Designing a minibinder against a Cronobacter sakazakii pentapeptide repeat protein

The target is a pentapeptide repeat-containing protein from Cronobacter sakazakii, possibly a single domain of it. The site lies in the loops at its C-terminal end, between Leu146 and Asp163.

Target sequence: MYGSDLYGANLRGANLSGADLRGADLSVADLSGADLCGADLRGADLRGADLRGADLRGADLCGADLRGADLSGADLSGADLSGANLCGADLRGADLCGANLRGADLRGADLSGANLRGADLSDANLRGADLSDANLRGADLRGADLYGANLYGSDLRGANLPD

The starting binder has 74 residues and no reliably modelled position on the target.

Starting sequence: DKVLSVNIAPADGGNVYMFVNFKKPLSEEEAKKEMEKELKKYGASMSDVKSLKFSPKGLMMIAEVPASKVKEPQ

Structure prediction before any mutation:
Amino acid sequence: MYGSDLYGANLRGANLSGADLRGADLSVADLSGADLCGADLRGADLRGADLRGADLRGADLCGADLRGADLSGADLSGADLSGANLCGADLRGADLCGANLRGADLRGADLSGANLRGADLSDANLRGADLSDANLRGADLRGADLYGANLYGSDLRGANLPD
Amino acid sequence: DKVLSVNIAPADGGNVYMFVNFKKPLSEEEAKKEMEKELKKYGASMSDVKSLKFSPKGLMMIAEVPASKVKEPQ
Repeated sequence: MYGSDLYGANLRGANLSGADLRGADLSVADLSGADLCGADLRGADLRGADLRGADLRGADLCGADLRGADLSGADLSGADLSGANLCGADLRGADLCGANLRGADLRGADLSGANLRGADLSDANLRGADLSDANLRGADLRGADLYGANLYGSDLRGANLPD
Repeated sequence: DKVLSVNIAPADGGNVYMFVNFKKPLSEEEAKKEMEKELKKYGASMSDVKSLKFSPKGLMMIAEVPASKVKEPQ
């Protein structure tokens, strides 16, 4: 699976738990409802992929390219998204509890209603991101760039703020 | 008008954070004046502020204020 060419693949509901997808081309793939729990997606190309409702618990997405991906309703709890590119991604209602988003690029991402409880967002780029109604309790936002972000109705109790 | 947007979110200890974004980089002195204007719209003042943070790029200021001091501006 390493470096696989899966461009535009139909993987709806696929069981990919624990799969080695490092560097795979999954751009514009349909992964809606897929089981990717614990999958290794380091450096994968997921641009424009459909990940609605996918199970990504504990997945390693370090350095993955998720620009324009649809992750709405996905379960990303405990996932490693450090350094990932999520510019313009749809994360509405996603579960990111405890996720590692250190240094991630979230410019213009839609995180409205997302669960970010305890997430590591340190040094993340959140310029223009929609964080309305997001649960940011206990999140680490030190070094994050929140310019232009929509934080209306979000919950920042216990969070470490940018400095 | 130098303010792009204002967001208010719950904080610890019965406080809220007020995030004020500016249209262009401001000096800290300018940003404090704009923050004071925004606090007054919500019925608060700089004397109510528990902590104040100013971004290194000069584009955002964050004030922590007791929730009891903040009224909706309508």

All structures and binding effects here are computed, and none is measured in a laboratory. Each step makes one mutation in the binder's parent sequence, meaning the best design so far.

1. Asn21Phe changes the binder's second strand, where the asparagine has no contacts that can be assigned with confidence. The variant is predicted to gain affinity for the target. The binder now settles into a defined pose, with Phe21 against target Leu146 and Tyr147. An aromatic ring probably covers these nonpolar surfaces better than a small amide can. Phe21 enters the parent sequence.

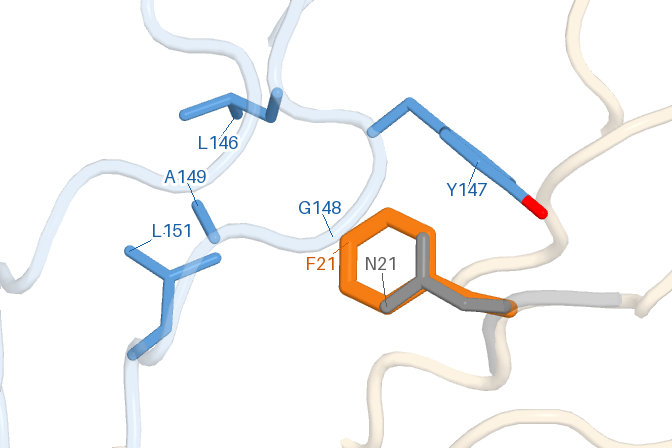
Asn21Phe near target Leu146, Tyr147 and Leu151, with the old side chain in gray, the new one in orange and target residues in blue. Here and below, any dashes link polar atoms that lie close in one sampled model; some don't hold up in repeat predictions, and the text doesn't count them.

2. Lys23Arg replaces a loop lysine that only grazes target Tyr147. This binder is modelled as comparable to the parent sequence. Arginine makes the same marginal contact, so exchanging one long, positive side chain for another seems to matter little here. Lys23 stays.

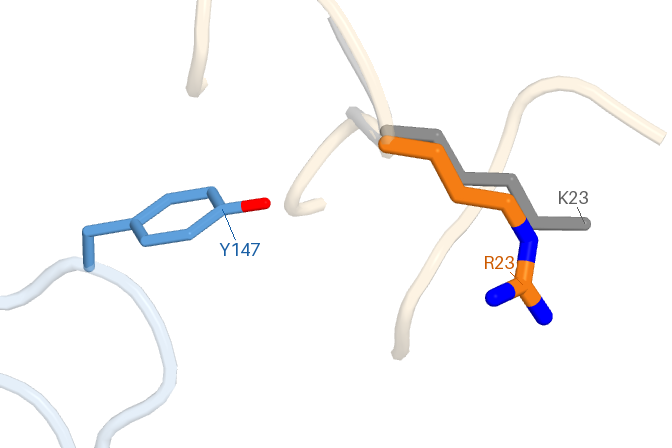
Lys23Arg beside target Tyr147.

3. Ala11Tyr enlarges a first-strand residue that brushes target Arg157. Carrying it, the binder is impaired in predicted binding. The model no longer places it reliably, which leaves no contacts to inspect, but the ring may be too bulky for this spot. Ala11 is retained.

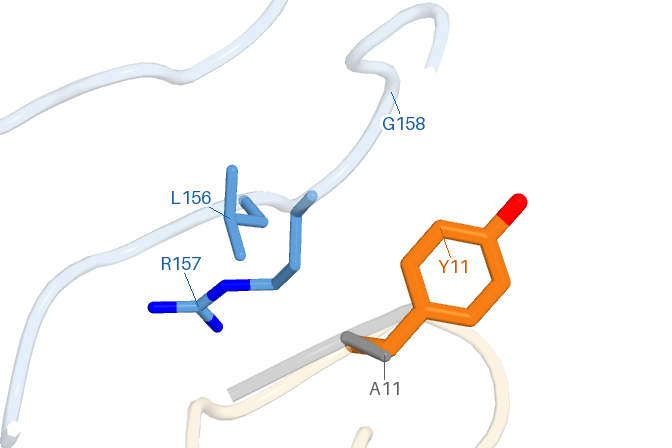
Ala11Tyr with target Leu156, Arg157 and Gly158.

4. Ala9Glu alters another first-strand alanine, in light contact with target Leu151, Ser154 and Leu156. The predicted outcome is a loss of affinity, and the pose becomes uncertain. A long, charged side chain plausibly fits badly between two leucines, where it would have to shed water. The mutation is dropped.

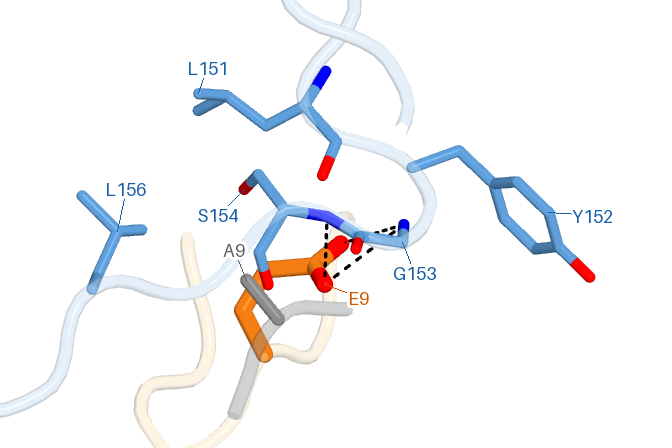
Ala9Glu among target Leu151, Ser154 and Leu156.

5. Lys57Gln neutralizes a loop lysine lying close to the like charge of target Arg127. Against the parent sequence, computed binding is equivalent. Gln57 has no lasting contact with the target. Any repulsion was probably mild, as it often is between flexible charges in water. The parent sequence keeps Lys57.

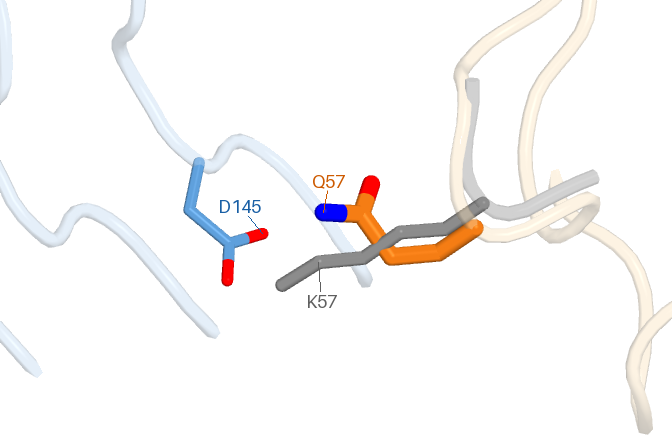
Lys57Gln with target Asp145.

6. Ala9Ser adds a hydroxyl to the alanine that sits lightly against target Leu151, Ser154 and Leu156. The variant is expected to keep the affinity of the parent sequence. Ser9 hydrogen-bonds to Ser154 and the Leu151 backbone, and packs against Leu156. Elsewhere, binder Lys53 leaves target Leu161, and binder Lys57 moves away from target Arg127. Serine appears small enough to fit, though its new bonds may only repay the cost of leaving water. Ala9 remains.

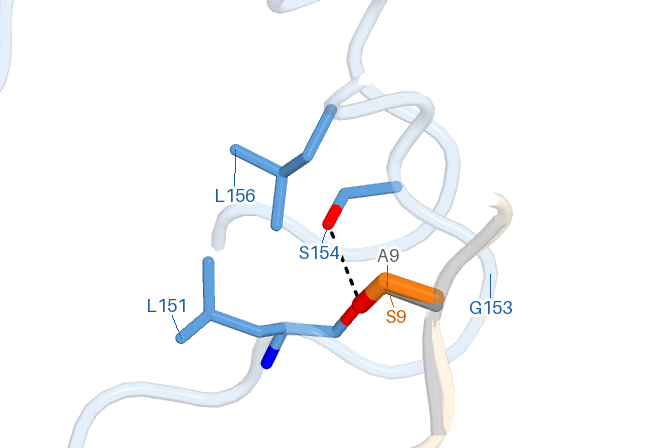
Ala9Ser with target Leu151, Gly153, Ser154 and Leu156.

7. Leu4Asn swaps out a first-strand leucine resting on target Tyr147. This binder is predicted to be weaker than the parent sequence. Asn4 hardly reaches the ring, and a new contact between binder Pro10 and target Asp155 does not compensate. As in step 1, Tyr147 seems to prefer a hydrophobic neighbor to an amide. Leu4 is kept.

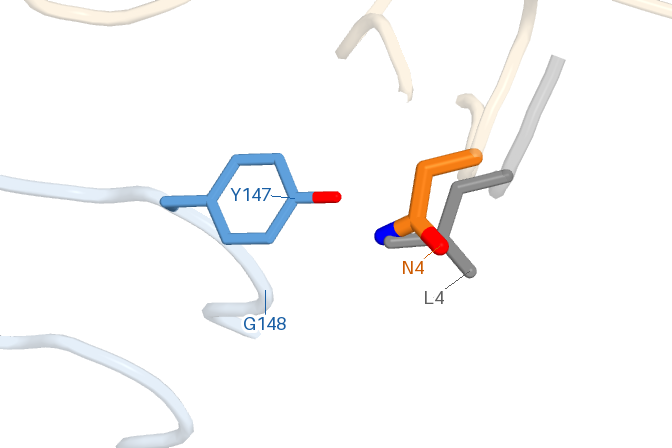
Leu4Asn beside target Tyr147 and Gly148.

8. Ala9Pro returns to the alanine that skims target Leu151, Ser154 and Leu156. With proline, the binder is impaired in modelled binding and has no dependable pose. Proline lacks a backbone NH and restricts the chain's geometry, so it may distort the strand. Alanine and serine, both small and compatible with an ordinary backbone, would avoid this problem. The parent sequence is unchanged.

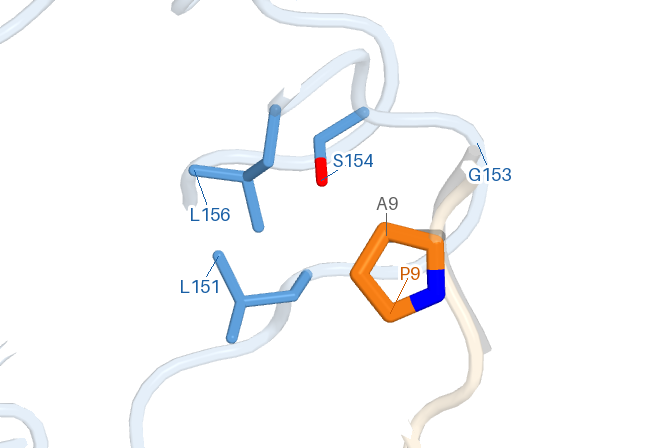
Ala9Pro near target Leu151, Ser154 and Leu156.

9. Lys53Ala shortens a third-strand lysine that lies against target Leu161. The predicted outcome is a large loss of affinity, with no trustworthy pose. The Leu161 contact alone does not explain this, since it also disappears in step 6 without a net penalty. The lysine may have another role at the interface or in the binder's fold. Lys53 stays.

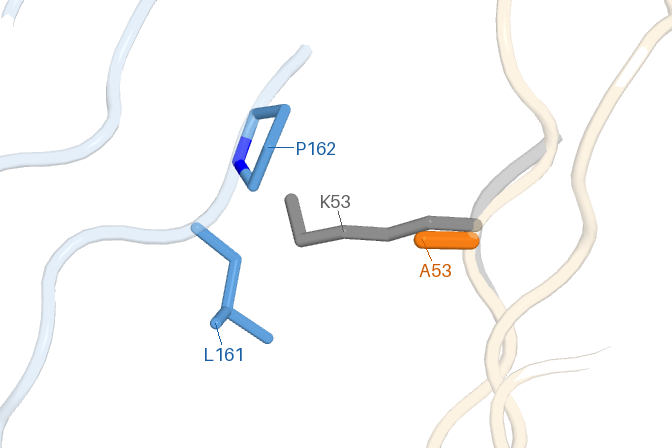
Lys53Ala with target Leu161 and Pro162.

10. Tyr17Val replaces a second-strand tyrosine that covers target Leu156 and Leu161. Relative to the parent sequence, computed binding is weaker. Val17 reaches only Leu161. Binder Ile8 also loses its backbone hydrogen bond to target Gly153, binder Lys53 leaves Leu161, and binder Ile62 shifts from Leu161 to target Pro162. Valine is hydrophobic but probably too short to span both leucines, and the disturbance seems to spread. Tyr17 is retained.

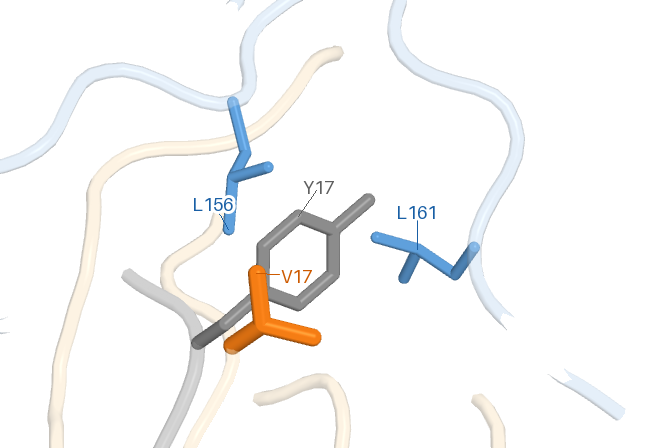
Tyr17Val beside target Leu156 and Leu161.

11. Ser55Glu puts a negative charge on a loop residue that just touches target Asp163. The variant is predicted to hold the affinity of the parent sequence. Glu55 makes no persistent target contact, and presumably can turn toward water, away from the aspartate's like charge. Ser55 remains.

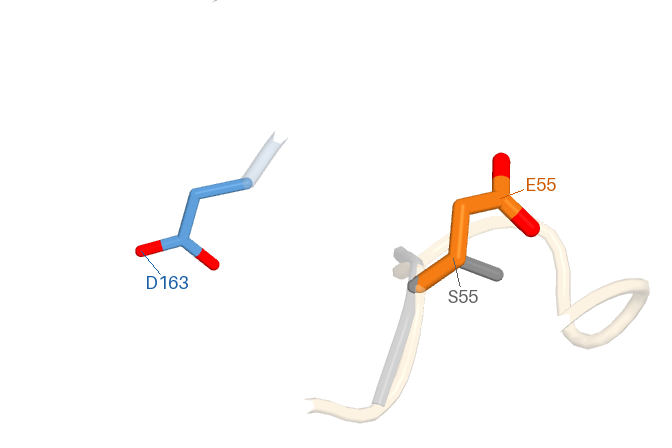
Ser55Glu near target Asp163.

12. Tyr17Lys revisits the tyrosine lying across target Leu156 and Leu161. This binder is modelled as far weaker than the parent sequence, and its placement becomes unreliable. Lysine has length, but lacks a broad face and brings a charge to a hydrophobic patch. Together with the valine result, this suggests that the position needs both size and nonpolar surface. The mutation is discarded.

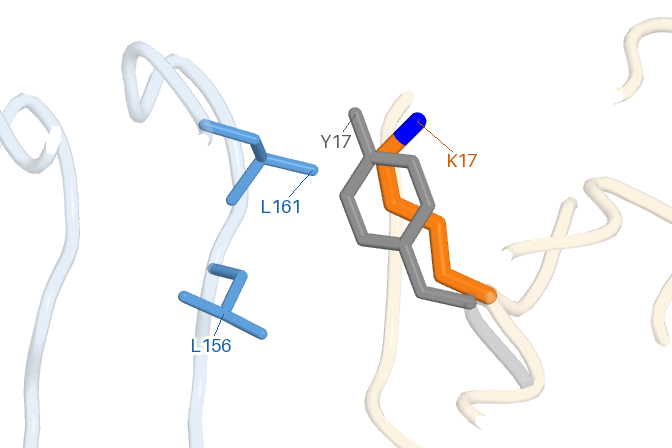
Tyr17Lys with target Leu156 and Leu161.

13. Asn7Val changes a first-strand asparagine that hydrogen-bonds to the backbone of target Leu151 and Tyr152 and also packs against Leu151. Carrying valine, the binder is impaired in predicted binding, and no clear pose emerges. Valine's side chain cannot form hydrogen bonds, so it likely leaves those backbone groups without a partner. Asn7 is kept.

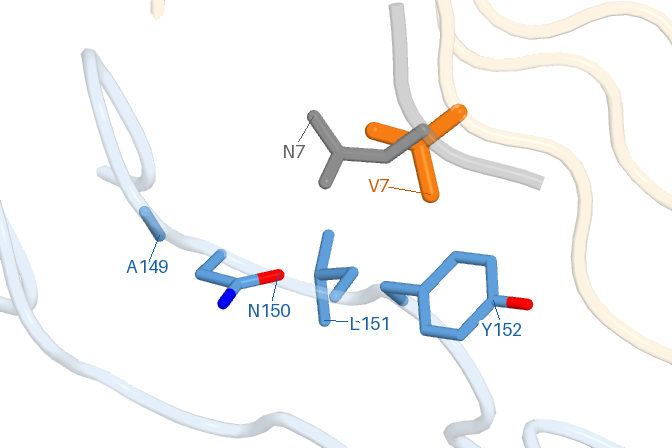
Asn7Val near target Asn150, Leu151 and Tyr152.

14. Phe21Ile exchanges the ring resting on target Leu146 and Tyr147 for a branched aliphatic group. The predicted outcome is a large loss of affinity, and the pose is uncertain, as it was with asparagine here. Being hydrophobic is apparently not enough, and the reach and flat shape of the ring probably matter too. Phe21 stays.

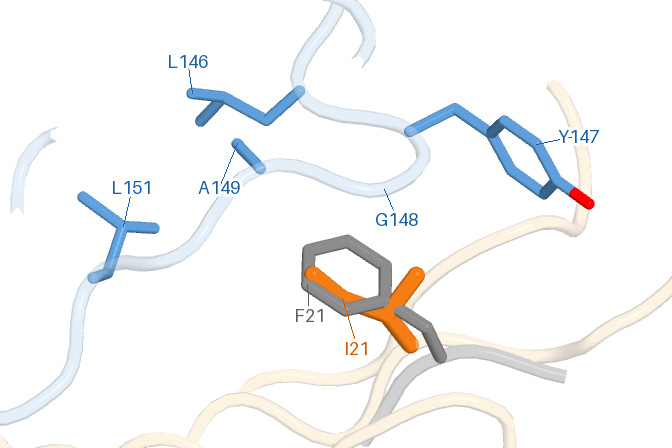
Phe21Ile with target Leu146, Tyr147 and Leu151.

15. Phe19Trp enlarges a second-strand ring that contacts target Leu151 and Leu156. Against the parent sequence, predicted binding is far stronger. Trp19 keeps both contacts and extends to target Leu146, Leu161 and Pro162. Binder Ile8, Pro10 and Phe21 gain packing on target Tyr152, Asp155 and Leu151, respectively, while binder Lys53 and Lys57 move away from target Leu161 and Arg127. The larger indole likely fills a hydrophobic surface that phenylalanine only partly covers, seating its neighbors better as well. Trp19 joins the parent sequence.

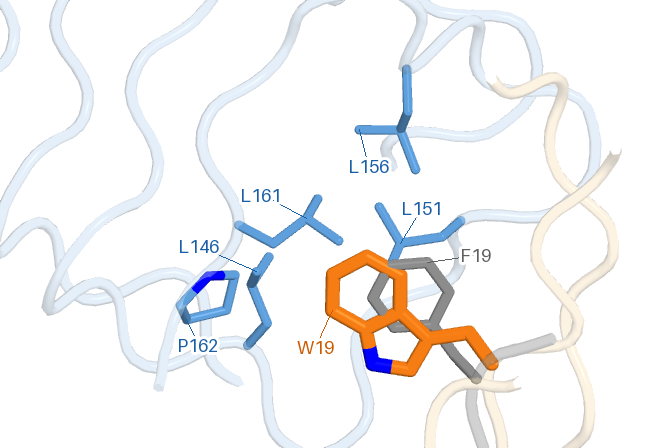
Phe19Trp among target Leu146, Leu151, Leu156, Leu161 and Pro162.

16. Pro10Phe replaces a first-strand proline that packs against target Gly153 and Asp155 and shares a backbone hydrogen bond with target Leu156. The variant is expected to gain affinity. Phe10 preserves these contacts and adds a backbone hydrogen bond to target Ser154, although binder Ser55 loses its bond to the backbone of target Asp163. The benefit may come less from the ring than from the backbone NH, which proline lacks and which lets the strand pair more fully with the target. Phe10 is carried forward.

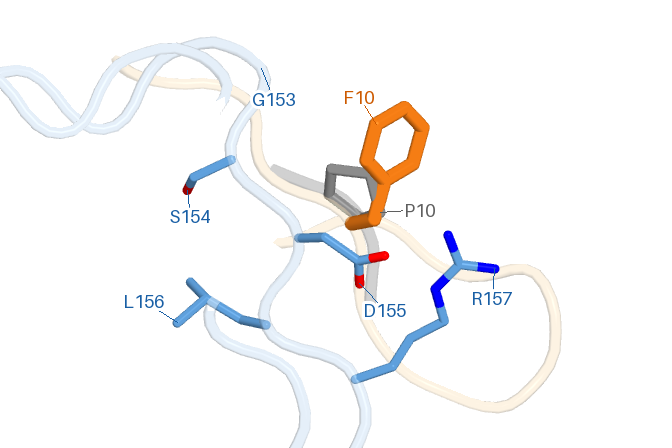
Pro10Phe alongside target Gly153, Ser154, Asp155 and Leu156.

17. Asn7Tyr puts a ring in place of the amide bonded to the backbone of target Leu151 and Tyr152. This binder is predicted to be far weaker than the parent sequence. Tyr7 packs along target Ala149, Asn150, Leu151 and Tyr152, but makes neither hydrogen bond. Binder Ile8 comes off Tyr152 and binder Lys53 loses a bond to the target Pro162 backbone, while binder Ser55 regains its bond to target Asp163. As valine also suggests, packing seems a poor substitute for a well-placed amide. Asn7 remains.

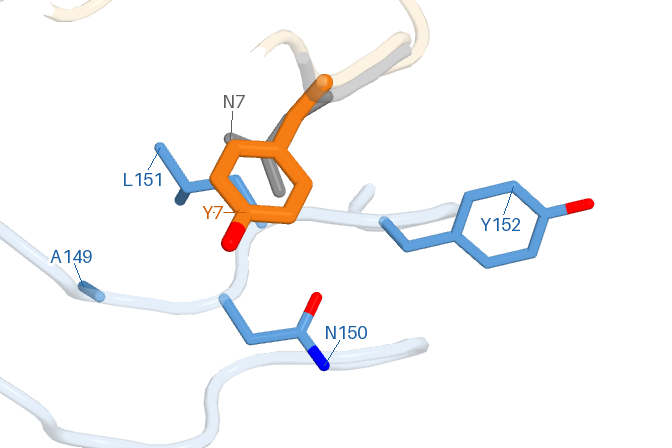
Asn7Tyr with target Ala149, Asn150, Leu151 and Tyr152.

18. Phe10Tyr adds a hydroxyl to the residue that rests on target Gly153 and Asp155 and pairs with the backbone of target Ser154 and Leu156. With it, the binder is essentially unchanged in computed binding. Tyr10 makes the same contacts, consistent with a position where the backbone matters more than the tip of the ring. Phe10 stays.

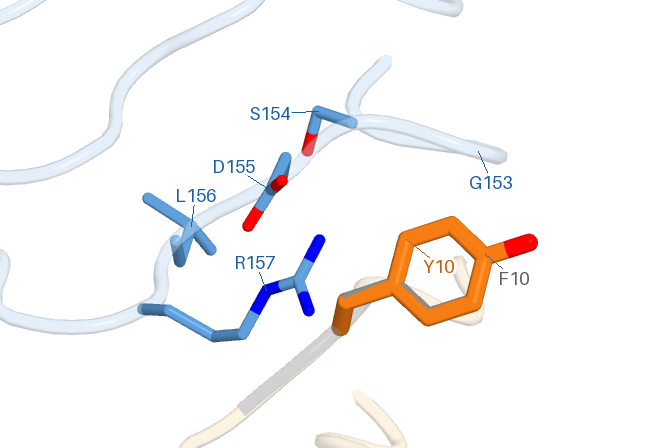
Phe10Tyr alongside target Gly153, Ser154, Asp155 and Leu156.

The best design overall comes from step 16 and carries Asn21Phe, Phe19Trp and Pro10Phe. It is predicted to bind far better than the starting design, with a confidently modelled interface.

Final sequence: DKVLSVNIAFADGGNVYMWVFFKKPLSEEEAKKEMEKELKKYGASMSDVKSLKFSPKGLMMIAEVPASKVKEPQ

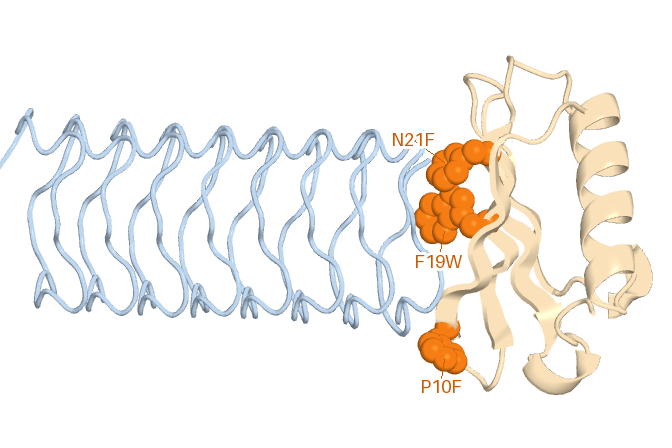
The whole final complex, with the target in pale blue, the binder in pale orange and side chains that differ from the start as orange spheres.

For this target, the predictions favor aromatic cover over the hydrophobic patch formed by Leu146, Tyr147, Leu151, Leu156, Leu161 and Pro162. The binder's second strand supplies it, with tryptophan at position 19 in the center, phenylalanine at 21 toward Tyr147 and tyrosine at 17 toward Leu161. Binder Leu4 adds nonpolar contact with target Tyr147. Smaller, polar or charged replacements fare worse wherever they are tried at these positions.

The predictions also favor a first strand that hydrogen-bonds along the target's backbone from Leu151 to Gly158. Binder Asn7 contributes its amide, Ile8 and Phe10 pair backbone to backbone, and Asp12, which is not varied here, bonds to target Gly158. Position 10 accepts phenylalanine or tyrosine, position 9 suits alanine or serine, and position 11 prefers alanine to tyrosine. Avoid proline at 9 or 10, glutamate at 9, and trading the amide at 7 for packing. Binder Lys53, bonded to the target Pro162 backbone in the final model, is worth keeping, whereas the changes tried at loop positions 23, 55 and 57 make little predicted difference.